User: The target is ribosomal L7/L12-like protein from Streptomycetaceae: MISQGVKITTRCEACGGVLILDTGQSIERGRLWWGTEGACQSCPVAWCEQDFGDATPEAIRQALLAEHGPARLRLTAPEASAVPVLRALREVHGLSLAQARALADELKTTSLVGTFVEMELVAARLRHHSVGVTVETSSG

The starting nanobody, numbered sequentially along its chain, is: QLQLVESGGGLVQAGGSMRLSCAASRNTSKDTVGWHRQAPGKQRELVAKITEGGIDYADSVKGRFTISRDNTKNTVYLQMNSLKVEDTAVYYCAAISIEEIRLYWGQGTQVTVSS

The predicted pose of the binder on its target:
């Protein structure tokens, strides 16, 4: 399972103790998911919430980027045919044709940048269409 | 920022009924909203919560309490029937913002059940 998370420490307003928020992204059933689990270390306050969609809420994305840095998706062969690249990008949930074309252009000229999980979702769709790609992180 | 304001608390005799309201400063239809309570000397405990996909109750209140949501008024209600002395507590509204990675609390409303 492809996933990435970050723990955020804050104060529990119910008891004054330490509240740990574990938030992150994952790929499940070919979809981009995100969620947060919260639990107090001193009292029974706890919850777990998740959702999926086209774009992860910005607060979650920024927390992941701050903790882990961005990931970069690159073509292994820059001369790859545009048709399978565009076809793969059209399969990413929520992209219009114009958005897919813009991403294809960016991918062919430089790279795509996002969270690790976002880039792995796009990479999986590209690989399904036999387009060679790498996903690179700064932690290498 | 989300603000939650509870109302409807007060004094009620055992066996009676009371309805609490939690007014939110914005639409919370995609958030989890719920009620917790804290009796003197005890930890705060979940009473009921409502999500987009369902409703959960603590075992101690099942069949007596009903949570509901009116999204046109950004308000969540807790109807409390067959009240018992052990239901005496401060009742807090809480909302979990899935998009903000944050739990919001109201300031609480006192419910006192007398015998």
């Amino acid at each position: 399972m492809i996933s990435q998370g970050v723990k955020i420490t804050t104060r529990c307003e119910a008891c004054g103790g330490v509240l740990i928020l574990d938030t992150g992204q994952s790929i499940e059933r070919g979809r981009l998911w995100w969620g947060t689990e919260g639990a107090c270390q001193s009292c029974p306050v706890a919850w777990c919430e998740q959702d999926f969609g086209d774009a992860t809420p910005e607060a979650i994305r920024q927390a992941l980027l701050a903790e882990h840095g961005p990931a970069r998706l690159r073509l292994t062969a820059p001369e790859a045919s545009a048709v399978p690249v565009l076809r793969a990008l059209r399969e990413v949930h929520g992209l219009s044709l114009a958005q897919a074309r813009a991403l294809a252009d960016e991918l062919k000229t430089t790279s795509l940048v996002g969270t690790f999980v976002e880039m792995e979702l796009v990479a999986a769709r590209l690989r399904h269409h036999s387009v060679g790609v790498t996903v690179e992180t700064s932690s290498g | 920022q989300l603000q939650l304001v509870e109302s409807g608390g007060g004094l009620v005799q055992a066996g009676g009924s009371m309805r609490l309201s939690c007014a939110a400063s914005r639409n919370t239809s995609k958030d989890t909203v719920g009620w917790h309570r804290q009796a003197p000397g005890k930890q705060r405990e979940l009473v009921a919560k409502i999500t987009e996909g369902g409703i959960d109750y603590a075992d101690s209140v099942k069949g007596r309490f009903t949570i509901s949501r009116d999204n046109t008024k950004n308000t969540v209600y807790l109807q409390m029937n067959s009240l018992k002395v052990e239901d005496t507590a401060v009742y807090y509204c809480a909302a979990i913002s899935i998009e903000e990675i944050r739990l919001y609390w109201g300031q609480g409303t006192q419910v006192t059940v007398s015998s």

Expert: All structures and binding outcomes here are predictions, with no measurements behind them.

User: The first round is p.Ile98Val in CDR3, where isoleucine rests against target Glu49. What happens?

Expert: It is predicted to diminish binding. No reliable pose emerges, so the idea that valine is too short remains an inference.

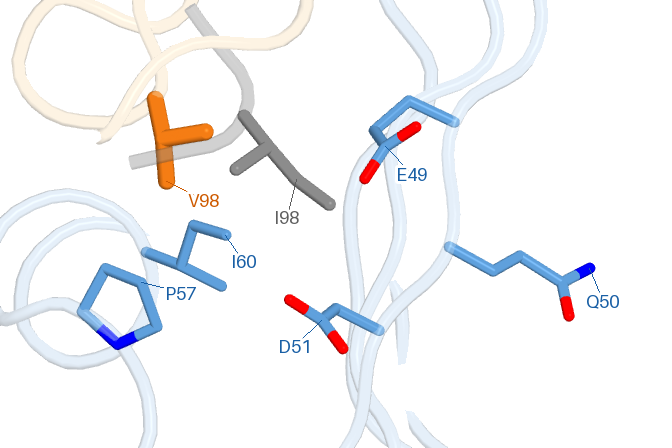
Close-up of p.Ile98Val, with the old side chain gray, the new one orange, and target residues including Glu49 and Gln50 blue. Throughout, dashed lines are the polar contacts of just the one model drawn; the text goes by what most predictions agree on, which may be fewer bonds.

User: What about p.Ile101Pro? This CDR3 isoleucine sits among target Ile8, Leu21, Thr23, Ala59 and Ile60.

Expert: Proline is predicted to diminish binding. The pose is uncertain, but proline probably covers this largely nonpolar patch poorly and constrains the loop.

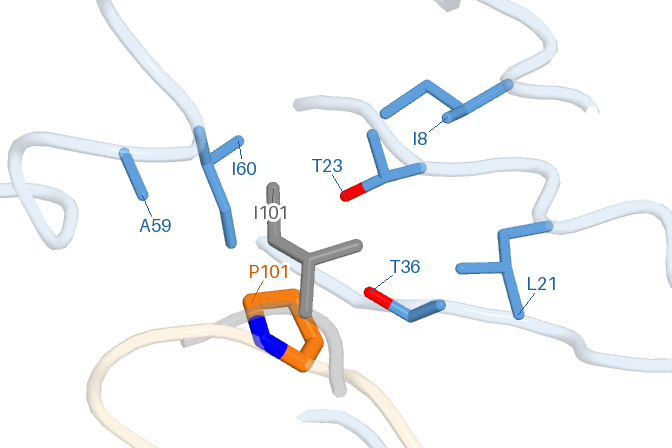
The p.Ile101Pro variant laid onto the earlier pose, with target Ile8, Leu21 and Ile60.

User: In CDR1, Thr32 hydrogen-bonds to target Glu49. How does p.Thr32Val fare?

Expert: This substitution is predicted to diminish binding, and gives no dependable pose. Valine keeps threonine's branched bulk without the hydroxyl that may compensate for it.

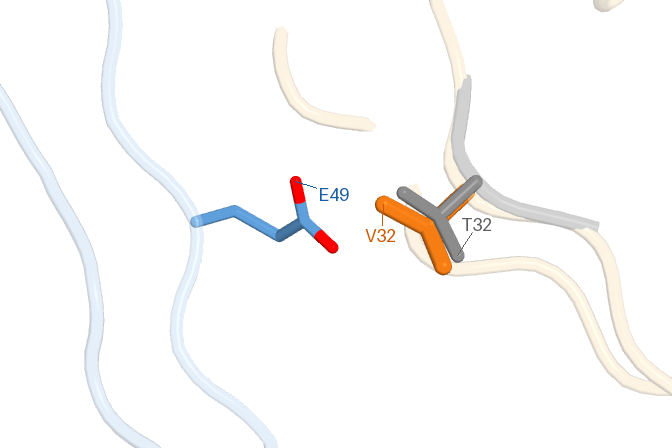
The p.Thr32Val variant laid onto the earlier pose, with target Glu49.

User: And p.Thr32Gly, replacing that same partner of target Glu49?

Expert: Glycine is predicted to boost binding greatly, and this becomes the running best. Gly32 only grazes target Trp47 and Glu49, but binder Lys49 and Thr51 now meet Trp47. Binder Glu52 gains a backbone hydrogen bond to Glu49, while binder Ile96 loses contact with it. Removing the side chain probably lets CDR2 settle closer.

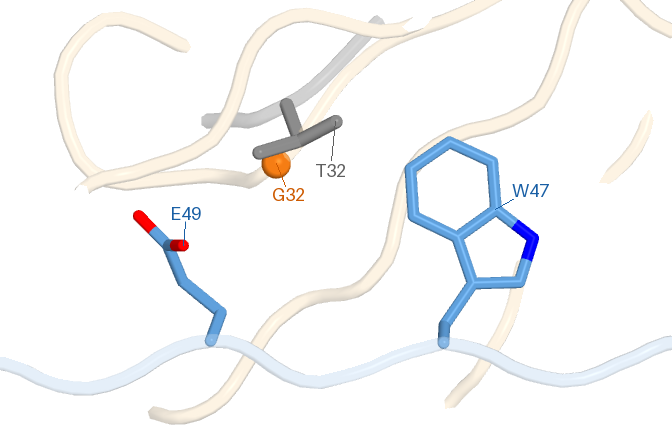
Close-up of p.Thr32Gly with target Trp47 and Glu49.

User: Next is p.Glu52Arg + p.Ile96Met. Glu52 in CDR2 touches and hydrogen-bonds to target Gln50, and Ile96 in CDR3 lies against target Trp47.

Expert: Together they are predicted to boost binding, and both join the running best. Arg52 keeps the backbone bond to target Glu49, bonds to Gln50's backbone and forms a salt bridge with Asp51. Met96 reaches target Thr36 as well as Trp47. Better charge matching or fuller packing could be responsible, but neither substitution is tested alone.

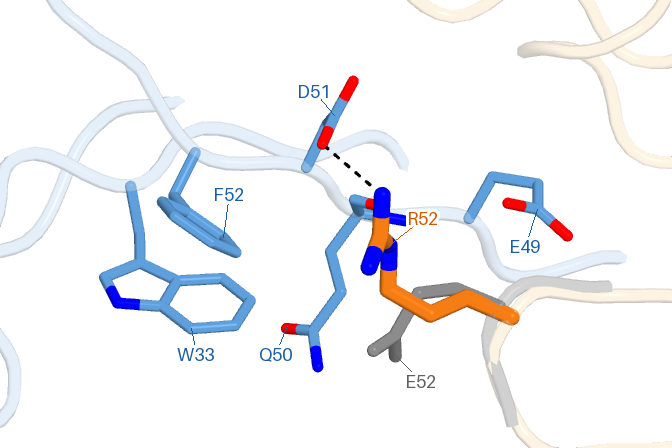
Close-up of p.Glu52Arg with target Glu49, Gln50 and Asp51.

User: Leu103 in CDR3 contacts target Leu19 and Trp47. What does p.Leu103Tyr do?

Expert: It is predicted to diminish binding. Tyrosine touches target Leu21, Gly38, Val45 and Trp47, hydrogen-bonding to the backbones of Gly38 and Trp47. However, it leaves Leu19, and binder Arg52 loses its backbone bond to target Glu49. The larger ring may shift the binder out of place.

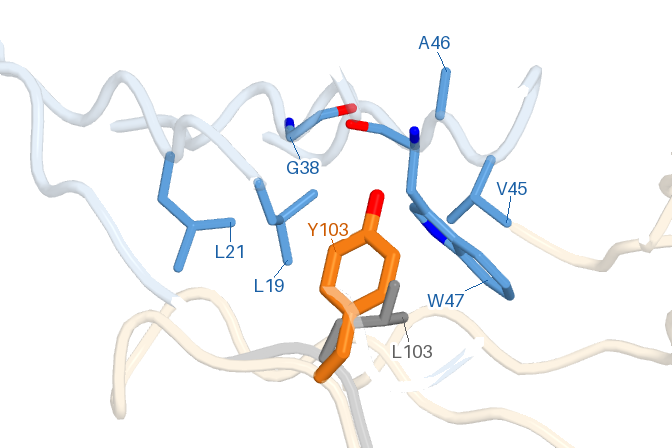
Close-up of p.Leu103Tyr with target Leu19, Gly38 and Trp47.

User: How about p.Gly32Lys + p.Glu99Phe? Gly32 skims target Trp47 and Glu49, while Glu99 in CDR3 leans on target Pro57.

Expert: The pair is predicted to diminish binding sharply, with no trustworthy pose. Lysine plausibly crowds the space glycine leaves open, though phenylalanine may share the blame.

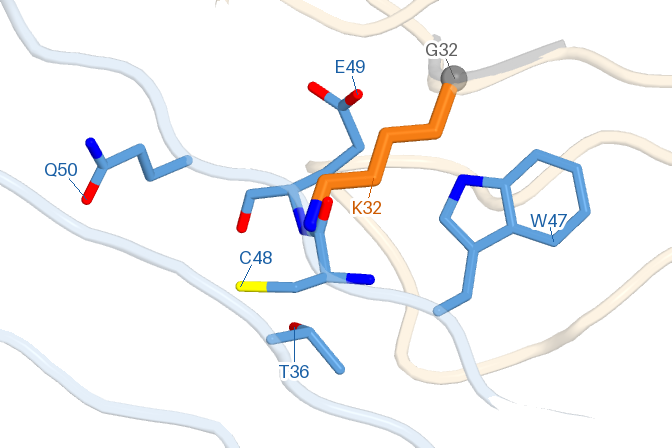
The p.Gly32Lys substitution laid onto the earlier pose, with target Trp47, Cys48 and Glu49.

User: Val33 in CDR1 only brushes target Trp47. Does p.Val33Met matter?

Expert: Predicted binding is essentially unchanged, so the running best stays. Binder Ile98 picks up target Gly35, but methionine remains marginal to the interface, which probably explains the tolerance.

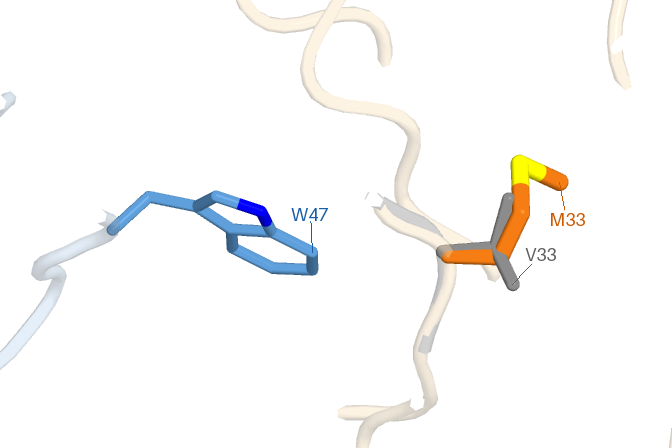
Close-up of p.Val33Met with target Trp47.

User: And p.Arg102Ser in CDR3, where arginine lightly touches target Glu13 and Leu21?

Expert: Binding is predicted to hold about level, and serine is not kept. It makes no lasting target contact, suggesting that arginine's light contacts contribute little.

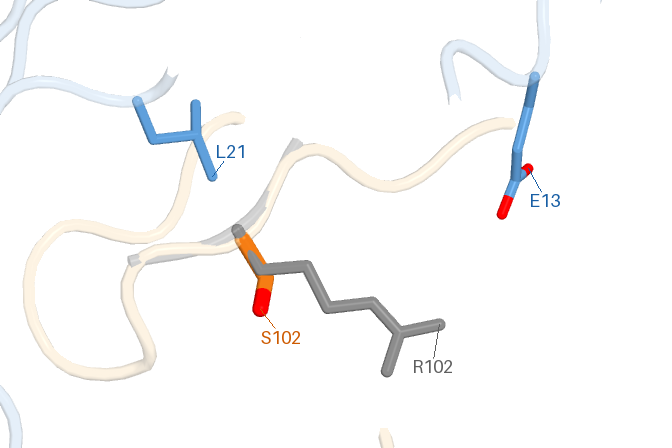
Close-up of p.Arg102Ser with target Glu13 and Leu21.

User: Lys30 in CDR1 grazes target Glu49 and Asp51. What follows from p.Lys30Val?

Expert: Valine is predicted to diminish binding. It has no persistent target contact, and binder Arg52 loses its backbone bond to target Glu49. Lysine may offer a longer-range attraction to this acidic stretch.

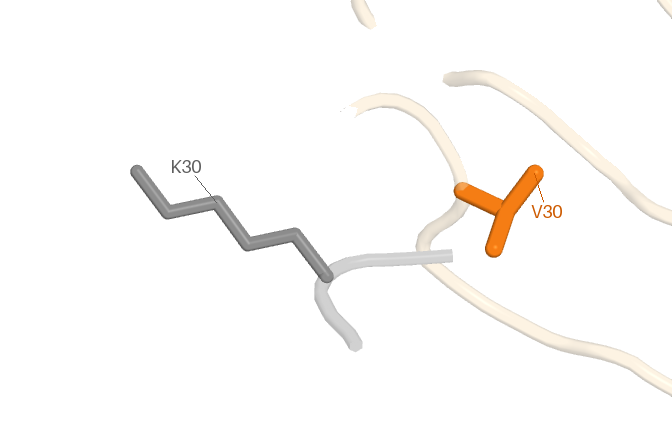
Close-up of p.Lys30Val, with the old binder laid onto the new pose and no target residue near enough to draw.

User: What of p.Arg52Asn? The arginine bonds to target Glu49 and Gln50 and pairs with Asp51.

Expert: Little change in binding is predicted, and Arg52 stays. Asparagine loses the salt bridge, but keeps the backbone-mediated bonds to target Glu49 and Gln50 and adds packing and hydrogen bonding with Glu49. The salt bridge therefore seems replaceable.

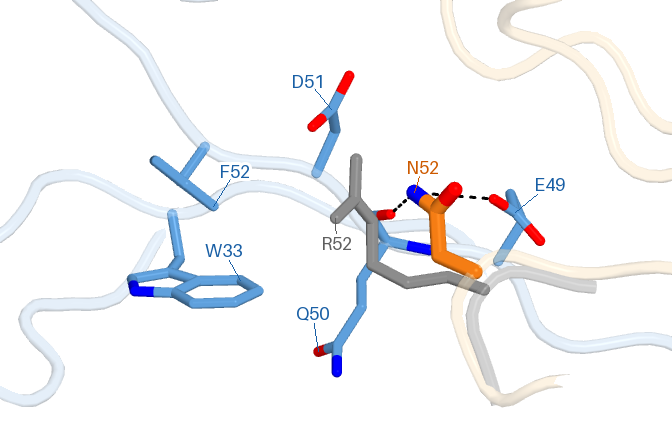
Close-up of p.Arg52Asn with target Glu49, Gln50 and Asp51.

User: Thr51 in CDR2 rests on target Trp47. How does p.Thr51Arg compare?

Expert: It roughly ties the running best in predicted binding and is not adopted. Arg51 lies against target Glu49 instead, while binder Arg52 loses its backbone bond to Glu49 and its packing against target Asp51. A positive charge near the glutamate may offset those losses.

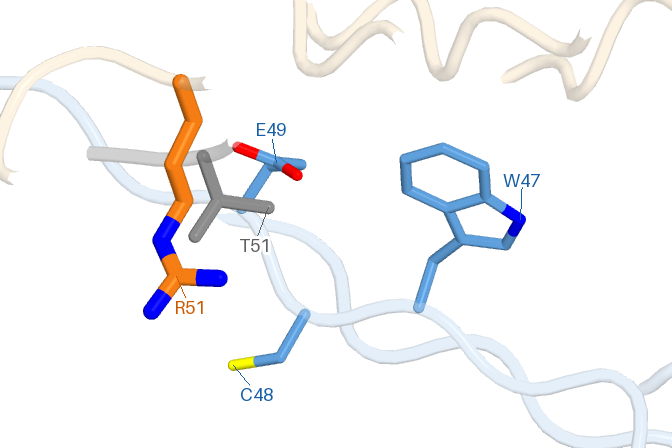
Close-up of p.Thr51Arg with target Trp47, Cys48 and Glu49.

User: The next round is p.Gly34Tyr + p.Ile101His. Gly34 in CDR1 just reaches target Trp47, and Ile101 covers the patch around target Ile8, Leu21 and Ile60.

Expert: These are predicted to diminish binding severely. No reliable pose shows why. Polar histidine may suit the greasy patch poorly, tyrosine may crowd target Trp47, or both.

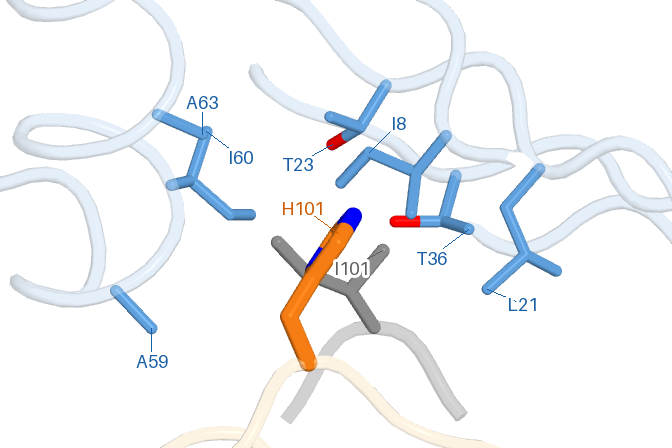
Close-up of p.Ile101His with target Ile8, Leu21 and Ile60.

User: What about p.Leu103His, at the leucine touching target Leu19 and Trp47?

Expert: Histidine is predicted to diminish binding greatly. It touches the same residues, so the contacts alone do not explain the drop. Burying a polar ring against nonpolar neighbours may be the cost.

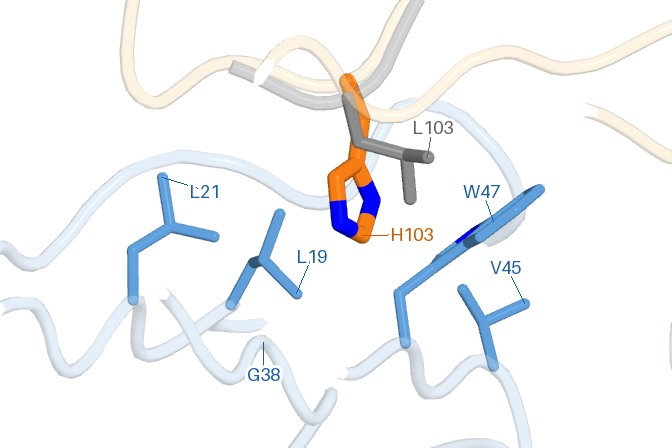
Close-up of p.Leu103His with target Leu19 and Trp47.

User: And p.Lys30Asn + p.Thr51Tyr? Lys30 sits at the fringe of target Glu49 and Asp51, and Thr51 meets target Trp47.

Expert: The combination is predicted to diminish binding. Asn30 finds no stable partner, Tyr51 only skims target Glu49, and binder Arg52 loses its backbone bond to that residue. Lost charge and lost packing could each contribute.

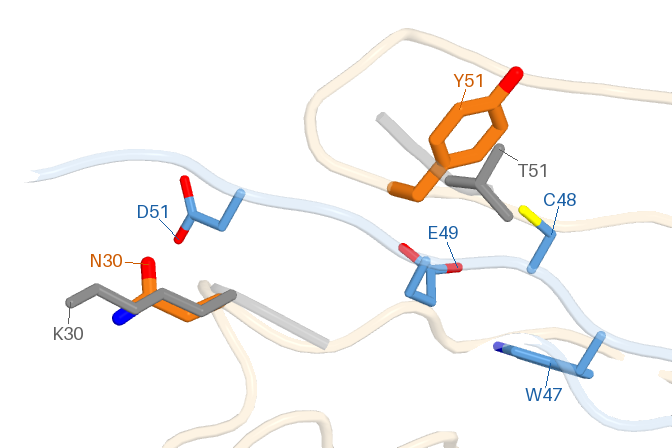
Close-up of p.Lys30Asn + p.Thr51Tyr with target Trp47, Glu49 and Asp51.

User: In the running best, Ile98 contacts target Trp34, Thr36, Glu49, Gln50 and Asp51. What does p.Ile98Leu do?

Expert: It is predicted to boost binding and is carried forward. Leucine lies against target Gly35, Thr36, Glu49 and Gln50, while binder framework Gln43 loses a hydrogen bond to the backbone of target Ser42. The contacts offer no clear cause, though branching farther from the backbone may fit better than in isoleucine or valine.

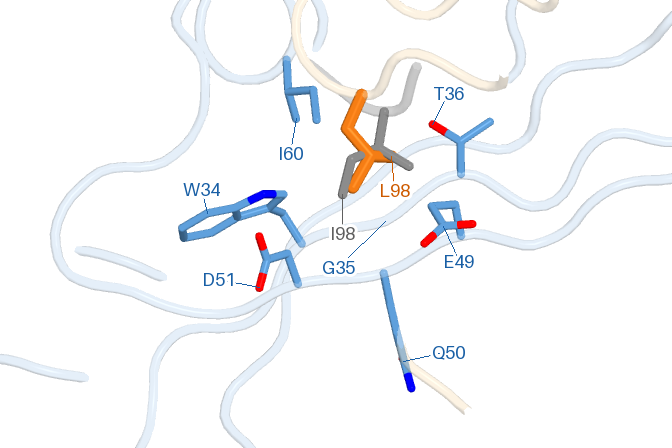
Close-up of p.Ile98Leu with target Gly35, Thr36, Glu49 and Gln50.

User: How does p.Ile101Phe fare, where isoleucine contacts target Ile8, Leu21, Thr23, Ala59 and Ile60?

Expert: Phenylalanine is predicted to diminish binding. It trades target Thr23 for Ala63 and gains a backbone hydrogen bond to target Thr10. Binder Lys49 bonds to the backbone of target Cys48, and binder Arg44 leaves target Ala14. Binder Arg52 gains target Trp34 and Pro57 but loses its Glu49 backbone bond and Asp51 packing. Such widespread changes suggest that the ring is too bulky and tilts the binder.

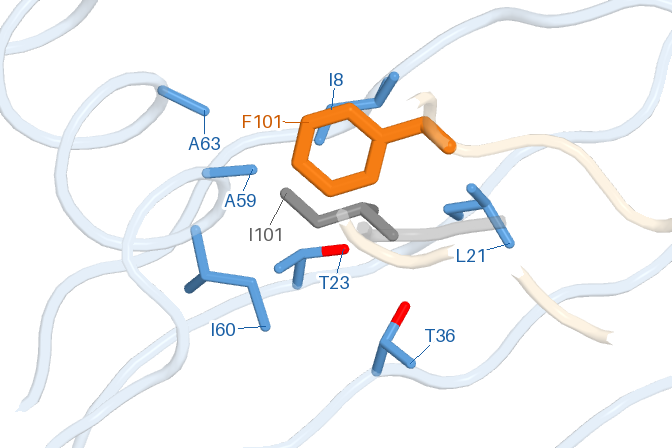
Close-up of p.Ile101Phe with target Ile8, Leu21, Ile60 and Ala63.

User: Which design ranks highest overall?

Expert: The one carrying p.Thr32Gly + p.Glu52Arg + p.Ile96Met + p.Ile98Leu, a set predicted to boost binding greatly over the start, with a confidently modelled interface: QLQLVESGGGLVQAGGSMRLSCAASRNTSKDGVGWHRQAPGKQRELVAKITRGGIDYADSVKGRFTISRDNTKNTVYLQMNSLKVEDTAVYYCAAMSLEEIRLYWGQGTQVTVSS

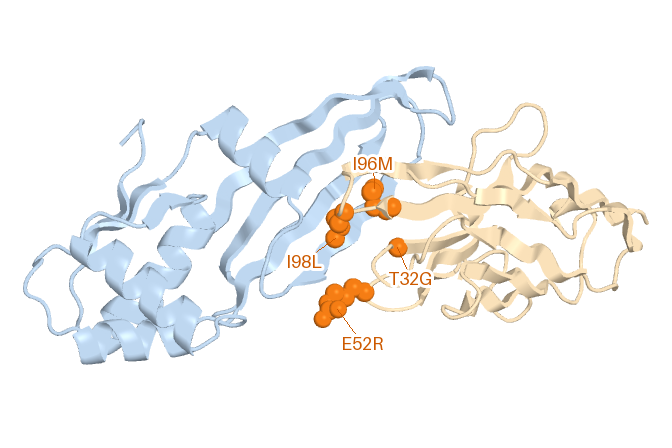
The whole final complex, with the target pale blue, the binder pale orange and side chains differing from the start as orange spheres.

User: What does this target want from a binder?

Expert: The predictions favor medium-sized nonpolar side chains in CDR3: Ile101 on the patch around target Ile8, Leu21 and Ile60, Leu103 on target Leu19 and Trp47, and Leu98 beside target Thr36, which Met96 also reaches. Binder His36, Lys49 and Ala94 help surround target Trp47, and framework Gln43, Arg44 and Trp105 contact the target's loops.

They also favor glycine at binder position 32, retaining Lys30, and arginine or asparagine at 52 to hydrogen-bond with the acidic stretch from target Glu49 to Asp51. Binder positions 33 and 102 tolerate the substitutions tried.

They disfavor valine at binder positions 30, 32 and 98, proline or phenylalanine at 101, and tyrosine or histidine at 103. In these models, a close fit appears to matter more than extra contacts from a larger side chain.